Side-chain changes in a minibinder against a Campylobacterales thioesterase superfamily protein

Target sequence: MAKEHSDNIDELIQVAITPQTALNTHERINTVYSGEIVKMEAGYAKVMLETIEGMRADDLGLVHGGFIFSAADFAAMAAVNEPNVVLASCNCLFLAPVRVGDTVTFEATEHQKEGRKRNVTVRGFVHEIKVFEGEFKTVVTERHVLRLDLMKNIDA

Starting binder sequence: GKLQRMTINLPSKDGKYIYKQRLFLESDYEILLAIEQIRDGKVIKKYFAEVRVGIEITDENARLIFERVALKVAKLLDEMQ

Here is the predicted structure of the unmutated complex.
Amino acid sequence: MAKEHSDNIDELIQVAITPQTALNTHERINTVYSGEIVKMEAGYAKVMLETIEGMRADDLGLVHGGFIFSAADFAAMAAVNEPNVVLASCNCLFLAPVRVGDTVTFEATEHQKEGRKRNVTVRGFVHEIKVFEGEFKTVVTERHVLRLDLMKNIDA
Amino acid sequence: GKLQRMTINLPSKDGKYIYKQRLFLESDYEILLAIEQIRDGKVIKKYFAEVRVGIEITDENARLIFERVALKVAKLLDEMQ
């Protein structure tokens, strides 16, 4: 198609589009309170949490750490992306406060896969400031954790 | 300060879909997009896009760049259909 000299901004914009890997776990999570996946691939997820008034802990606008943990954990589960993944433990640090209105970006990288164990490092940032860091030890169970007979030996 | 995110909804060329694009500033030269392709109010497919811009994204130009990125992505999504 013949055109007048085209807009040079379009020539400056380079785009790579990839179909999103399907989320195979935690698909009913409330993304308002646990963040949205903005990038996901095998062993990796990036989640963004826009912090809102419902997350406020006090009159100064501190975001309750539980919401930071919730988004970090979601990022870890998405990075593993197995249907039957569950969190077994986490060792984490809340490194700086988050204020209502901040957007927190979480990057989750699976760095160890050993049998059913999947270990994920998650880091959270507001701009350049690290606000969260955690090591998430996850387990991929044989079937959904609620279908395991975890209560088998109680009063049996 | 500098615009960090924007949501832009654009129709597909044939009007069959809406591309709901959530744009995120990744660096002074990079934008990430989470994209939902919607038909009749239902998300039918998702994409992400990685965008590199040949000029620095600044407070002054960020909104314009986000808007131009969204338009280019919608055009490319149309071509993928």

The 81-residue binder pairs its fourth strand with the target's backbone from Leu12 to Gln20. Its helix covers the target's hydrophobic Ile9, Ile13, Val15 and Ile17, while its sheet faces a mixed patch including target Glu36, Val38, Lys39, Lys46, Met48 and Glu50.

The structures and all effects on binding are computed, not measured, and reflect how a structure prediction model judges the interface. Each step alters the baseline, meaning the best design so far, and its mutations are kept only if it ranks better.

1. Q: Binder Lys45, on strand 4, just grazes target Pro19. What does Lys45Tyr do?

A: The predicted effect is neutral, so lysine stays. The tyrosine finds no lasting contact with the target, which suggests that this position contributes little to the interface.

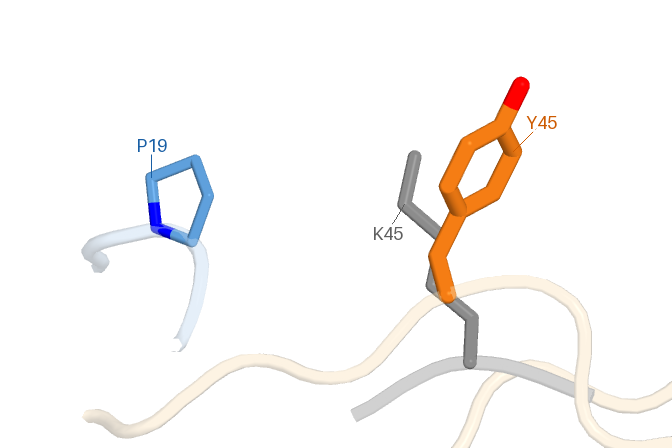
Lys45Tyr near target Pro19, with the old side chain in gray, the new one in orange and the target in blue. Only one of the repeated predictions is pictured each time, with dashes for its possible hydrogen bonds; the text goes by what most predictions agree on, which may be fewer bonds.

2. Q: Binder Leu33, on strand 3, brushes target Val38, and Tyr47, on strand 4, rests against target Ile17, Thr18 and Pro19. How do Leu33Phe and Tyr47Met fare together?

A: The pair ranks worse. Phe33 has no steady target partner, and Met47 only skims target Ile17 through Gln20. Losing the broad aromatic face may be the cost, although either mutation could be responsible.

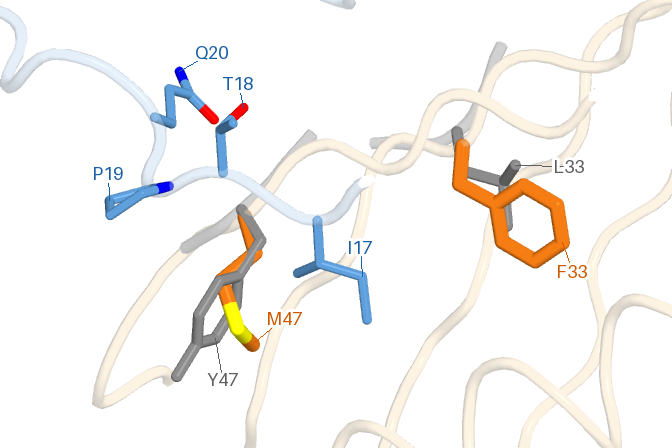
Tyr47Met and Leu33Phe, with target Ile17, Thr18, Pro19 and Gln20.

3. Q: Binder Arg52, on strand 4, shares a backbone hydrogen bond with target Gln14. What follows from Arg52Lys?

A: Predicted affinity is about the same. Lysine makes the same bond, as expected for an interaction that uses only main-chain atoms.

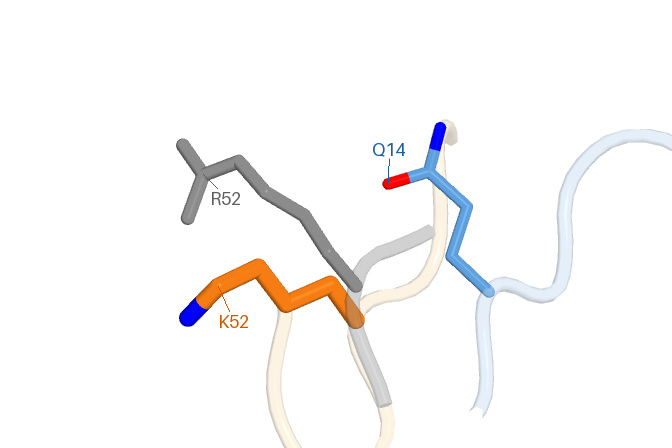
Arg52Lys beside target Gln14.

4. Q: Binder Phe24, on strand 2, lies against target Val38 and Met48. How does Phe24Val compare?

A: It is predicted to weaken binding. Valine reaches both residues but probably covers them less fully than the ring does. Binder Tyr47 also loses contact with target Pro19.

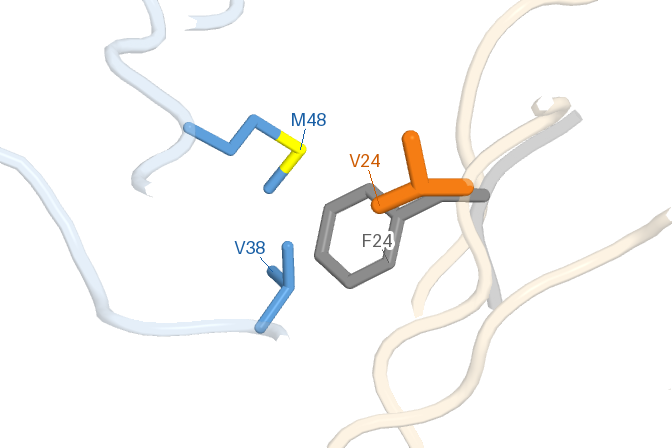
Phe24Val with target Val38 and Met48.

5. Q: Binder Leu32, on strand 3, lightly meets target Lys46. Phe48, on strand 4, pairs with the backbone of target Thr18 and leans on Gln20 and Lys39. What do Leu32Asn and Phe48Leu do?

A: They give a predicted loss. Asn32 makes no stable target contact, and Leu48 keeps only the backbone bond. Reduced side-chain contact is a plausible cause, but the two effects cannot be separated.

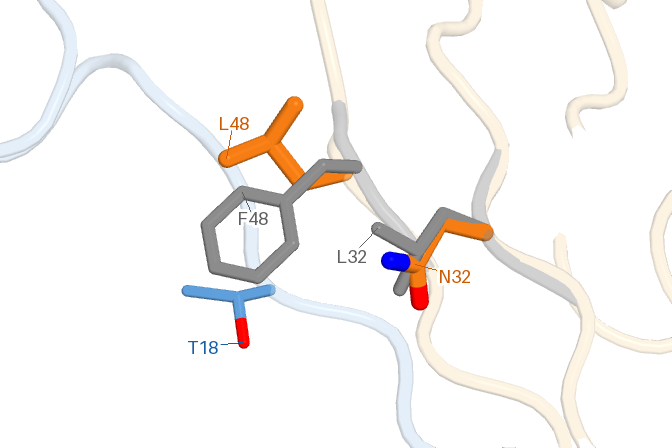
Phe48Leu and Leu32Asn with target Thr18, the old binder overlaid on the new pose.

6. Q: Val73, in the binder's helix, sits against target Val15. What is the effect of Val73Phe?

A: Predicted affinity falls sharply. The ring meets target Ile17 instead, binder Tyr47 loses that residue, and binder Lys46 loses its backbone bond and packing with target Gln20. The extra bulk seems to disturb the end of the strand pairing. New contacts from binder Arg5 to target Thr103 and binder Leu64 to target Ile9 do not compensate.

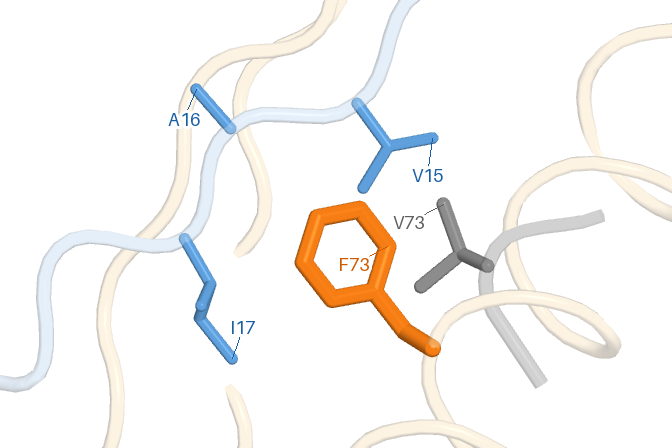
Val73Phe with target Val15, Ala16 and Ile17.

7. Q: Binder Leu76, also helical, covers target Val15 and Ile17. Where does Leu76Ile rank?

A: It ranks about level with the baseline, and leucine stays. Isoleucine touches the same residues, so a hydrophobic side chain of equal size appears to serve equally well.

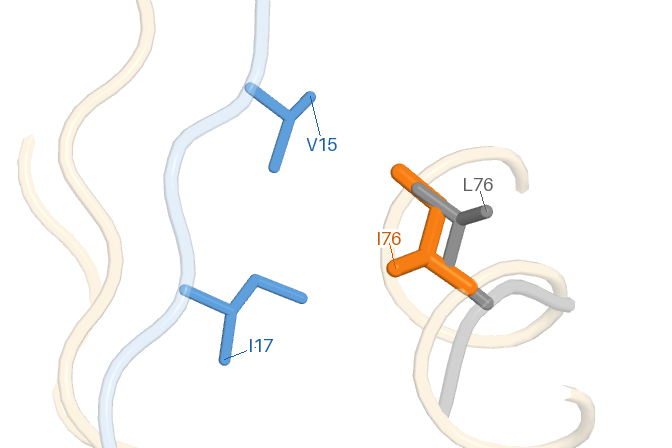
Leu76Ile with target Val15 and Ile17.

8. Q: Binder Val51, on strand 4, nestles against target Val15. What happens with Val51Met?

A: The predicted effect is negative. Methionine keeps target Val15 and adds Ile13, while binder Leu64 gains target Ile9. These contacts do not explain the loss; perhaps the compact, beta-branched valine better supports the strand.

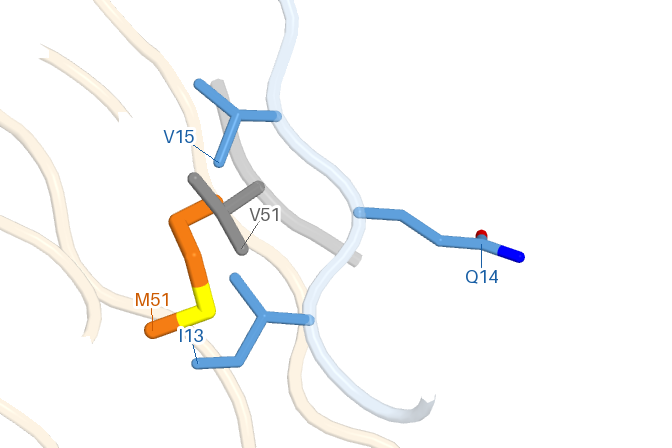
Val51Met with target Ile13, Gln14 and Val15.

9. Q: Binder Ala34, on strand 3, scarcely reaches target Ile37 and Val38, while helical Leu76 spans target Val15 and Ile17. What comes of Ala34Phe with Leu76Val?

A: The combination ranks worse. Phe34 contacts target Glu36, Val38 and Met48, but Val76 no longer reaches Val15. Binder Phe24, Phe48 and Ile55 lose their packing with target Val38, Gln20 and Leu12, respectively. Crowding by the ring, the shorter helix side chain, or both may be responsible.

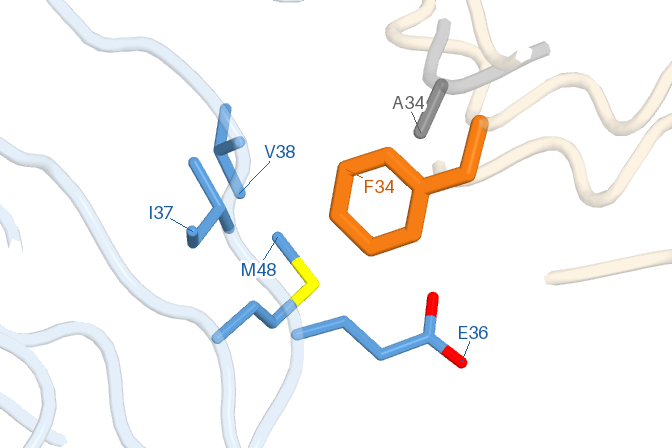
Ala34Phe with target Glu36, Ile37, Val38 and Met48.

10. Q: The baseline still has Val51 on strand 4, against target Val15. How does Val51Glu fare?

A: It brings a large predicted loss. Glutamate lies along target Ile13 to Val15 and hydrogen-bonds to the backbone of Gln14 and Val15. Binder Leu64 gains target Ile9, but binder Arg52 loses its backbone bond to Gln14, and binder Lys72 leaves Val15. A charge in this hydrophobic seam probably costs energy to bury and disrupts the strand pairing.

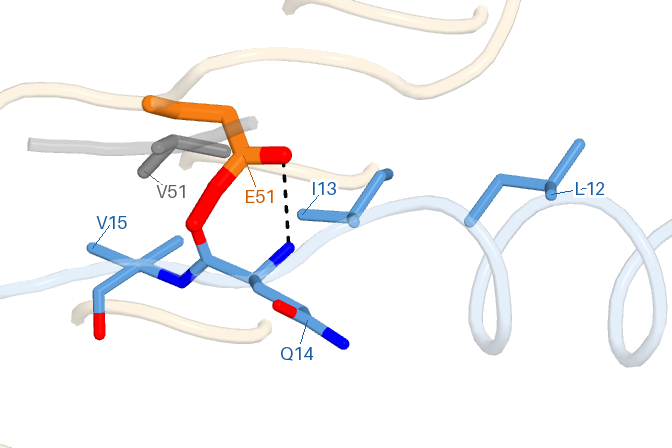
Val51Glu with target Leu12, Ile13, Gln14 and Val15.

11. Q: Binder Ala34 lies at the fringe of target Ile37 and Val38, and binder Tyr47 covers target Ile17 to Pro19. What do Ala34Trp and Tyr47Ser do?

A: Predicted affinity falls. Trp34 meets target Glu36 and Ile37, while Ser47 makes only glancing contacts. Binder Phe24 again loses target Val38, and binder Phe48 loses target Gln20. This fits steps 2 and 9 in suggesting a preference for a small residue at 34 and a ring at 47, though neither position is tested alone.

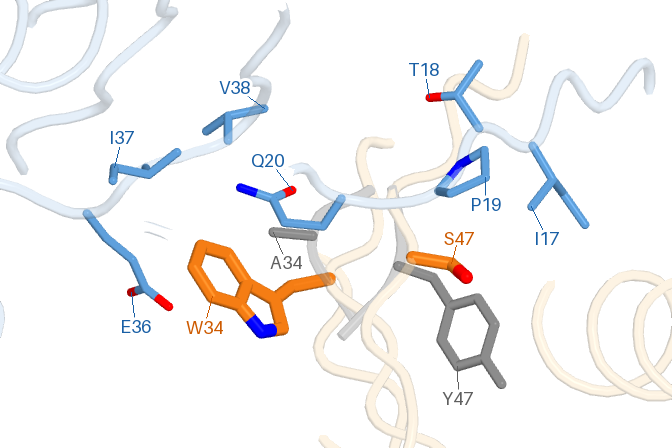
Tyr47Ser and Ala34Trp, with target Ile17 to Gln20 and Glu36 to Val38.

12. Q: Binder Glu26, on strand 2, forms a salt bridge with target Lys46. What is the effect of Glu26Tyr?

A: It is predicted to strengthen binding, and Tyr26 enters the baseline. Tyrosine hydrogen-bonds to target Lys46 and rests against both that residue and Met48. The likely advantage is that it retains a polar link while covering nonpolar surface.

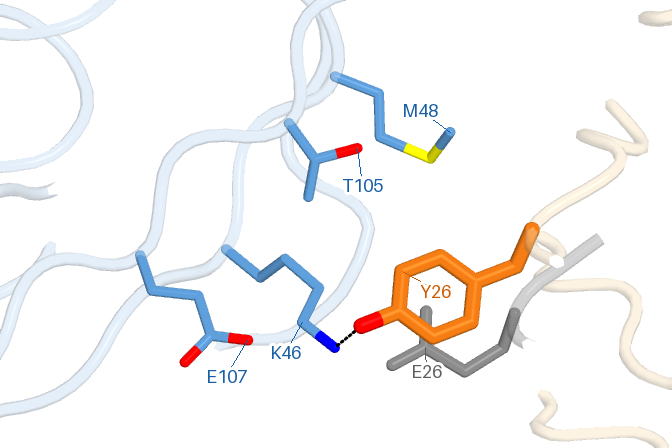
Glu26Tyr with target Lys46, Met48, Thr105 and Glu107.

13. Q: Binder Glu50, on strand 4, pairs with the backbone of target Ala16 and lies alongside Lys39 in a salt bridge. How does Glu50Val compare?

A: It ranks worse. The backbone bond survives, but the contact with target Lys39 disappears. Binder Arg5, Ala34 and Ala49 pick up target Thr103, Glu36 and Ile17, respectively, apparently too little to replace the charge pair.

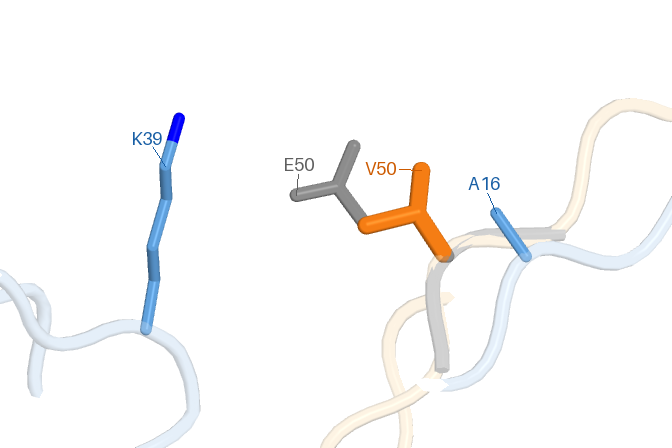
Glu50Val with target Ala16 and Lys39.

14. Q: In the current baseline, Phe48 on strand 4 bonds to the backbone of target Thr18 and contacts Gln20 and Ile37 through Met40. What happens with Phe48Asn?

A: Predicted affinity rises, and Asn48 is carried forward. It keeps the strand pairing, touches target Gln20 and Val38, and hydrogen-bonds to Gln20 and the backbone of Ile37 and Val38. Binder Ala49 also gains contact with target Ile17. The amide probably satisfies polar groups that neither phenylalanine nor the leucine of step 5 can.

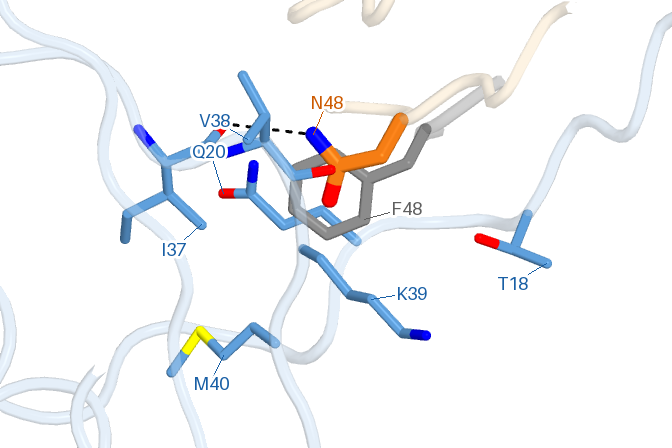
Phe48Asn with target Thr18, Gln20 and Ile37 to Met40.

15. Q: Binder Tyr26, on strand 2, hydrogen-bonds to target Lys46. What follows from Tyr26Trp?

A: The predicted effect is strongly negative. Tryptophan contacts target Val38, Lys46, Thr105 and Glu107, and binder Glu50 gains packing with target Lys39. However, the hydrogen bond to Lys46 is gone, as is the one from binder Asn48 to target Gln20. The larger ring lacks tyrosine's hydroxyl and may also shift the fit of the sheet.

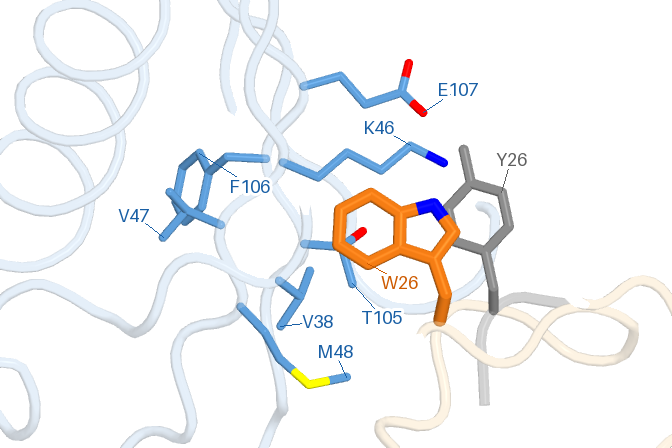
Tyr26Trp with target Val38, Lys46 to Met48 and Thr105 to Glu107.

16. Q: In the binder's helix, Lys75 has no consistent target contact, and Met80 rests on target Ile17. Where does Lys75Glu with Met80Leu rank?

A: It ranks about the same, so neither is kept. Glu75 stays clear of the target, and Leu80 only brushes Ile17. Both positions seem peripheral, although opposing effects could cancel.

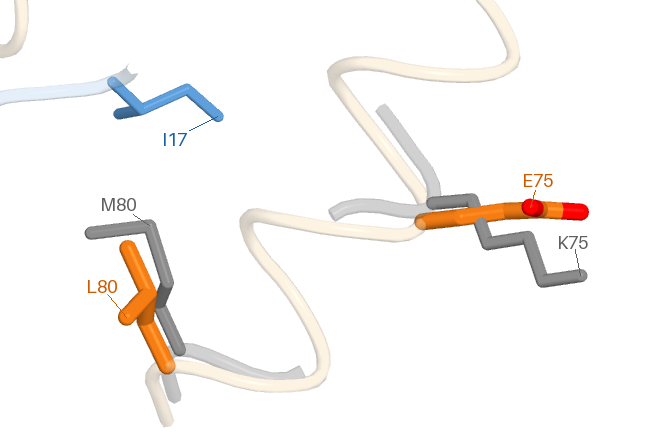
Met80Leu and Lys75Glu, with target Ile17.

17. Q: Binder Arg5, on strand 1, lies against target Glu50 in a salt bridge and hydrogen-bonds to Thr103 and the backbone of Gly101. Binder Arg22, on strand 2, touches and pairs its charge with target Glu36. What do Arg5Ala and Arg22Lys do?

A: They give a predicted gain, and both join the baseline. Ala5 still touches target Glu50, Lys22 takes over the salt bridge to it, and binder Tyr26 regains target Met48. Shortening residue 5 may make room for the lysine, but neither mutation can be credited alone.

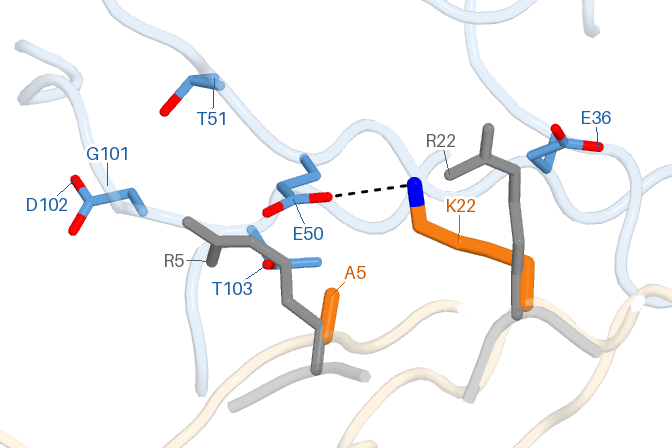
Arg5Ala and Arg22Lys, with target Glu36, Glu50, Thr51 and Gly101 to Thr103.

The best design carries Arg5Ala, Arg22Lys, Glu26Tyr and Phe48Asn. It ranks far better than the start, and its interface is predicted with confidence.

Final binder sequence: GKLQAMTINLPSKDGKYIYKQKLFLYSDYEILLAIEQIRDGKVIKKYNAEVRVGIEITDENARLIFERVALKVAKLLDEMQ

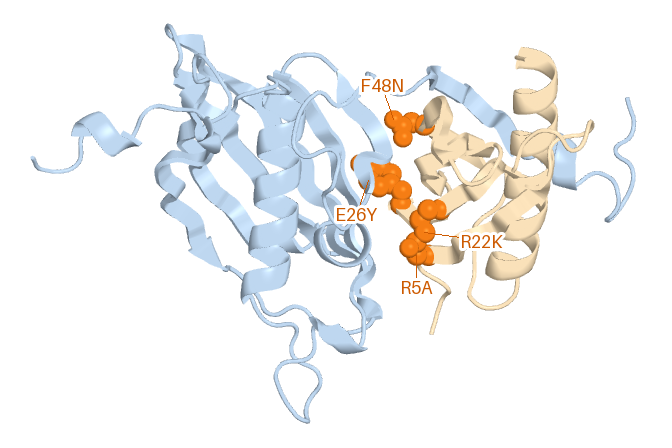
The final complex, with the target in pale blue, the binder in pale orange and side chains that differ from the start as orange spheres.

The predictions favor a binder whose fourth strand pairs with the target backbone through positions 46, 48, 50 and 52, with hydrophobic side chains covering target Ile13, Val15 and Ile17. Compact valines suit binder positions 51 and 73, leucine or isoleucine suits 76, and tyrosine probably suits 47.

Against the mixed patch, they favor phenylalanine at binder position 24 over target Val38 and Met48, tyrosine at 26 for target Lys46, asparagine at 48 for target Gln20 and the backbone near Ile37, and glutamate at 50 opposite target Lys39. Binder Ala5 and Lys22 are favored as a pair beside target Glu50.

They disfavor a longer or charged side chain at binder position 51, a ring at 73, tryptophan at 26, valine at 24 or 50, and possibly large aromatics at 34. Across these variants, extra contacts bring no predicted benefit when they come at the expense of the strand pairing.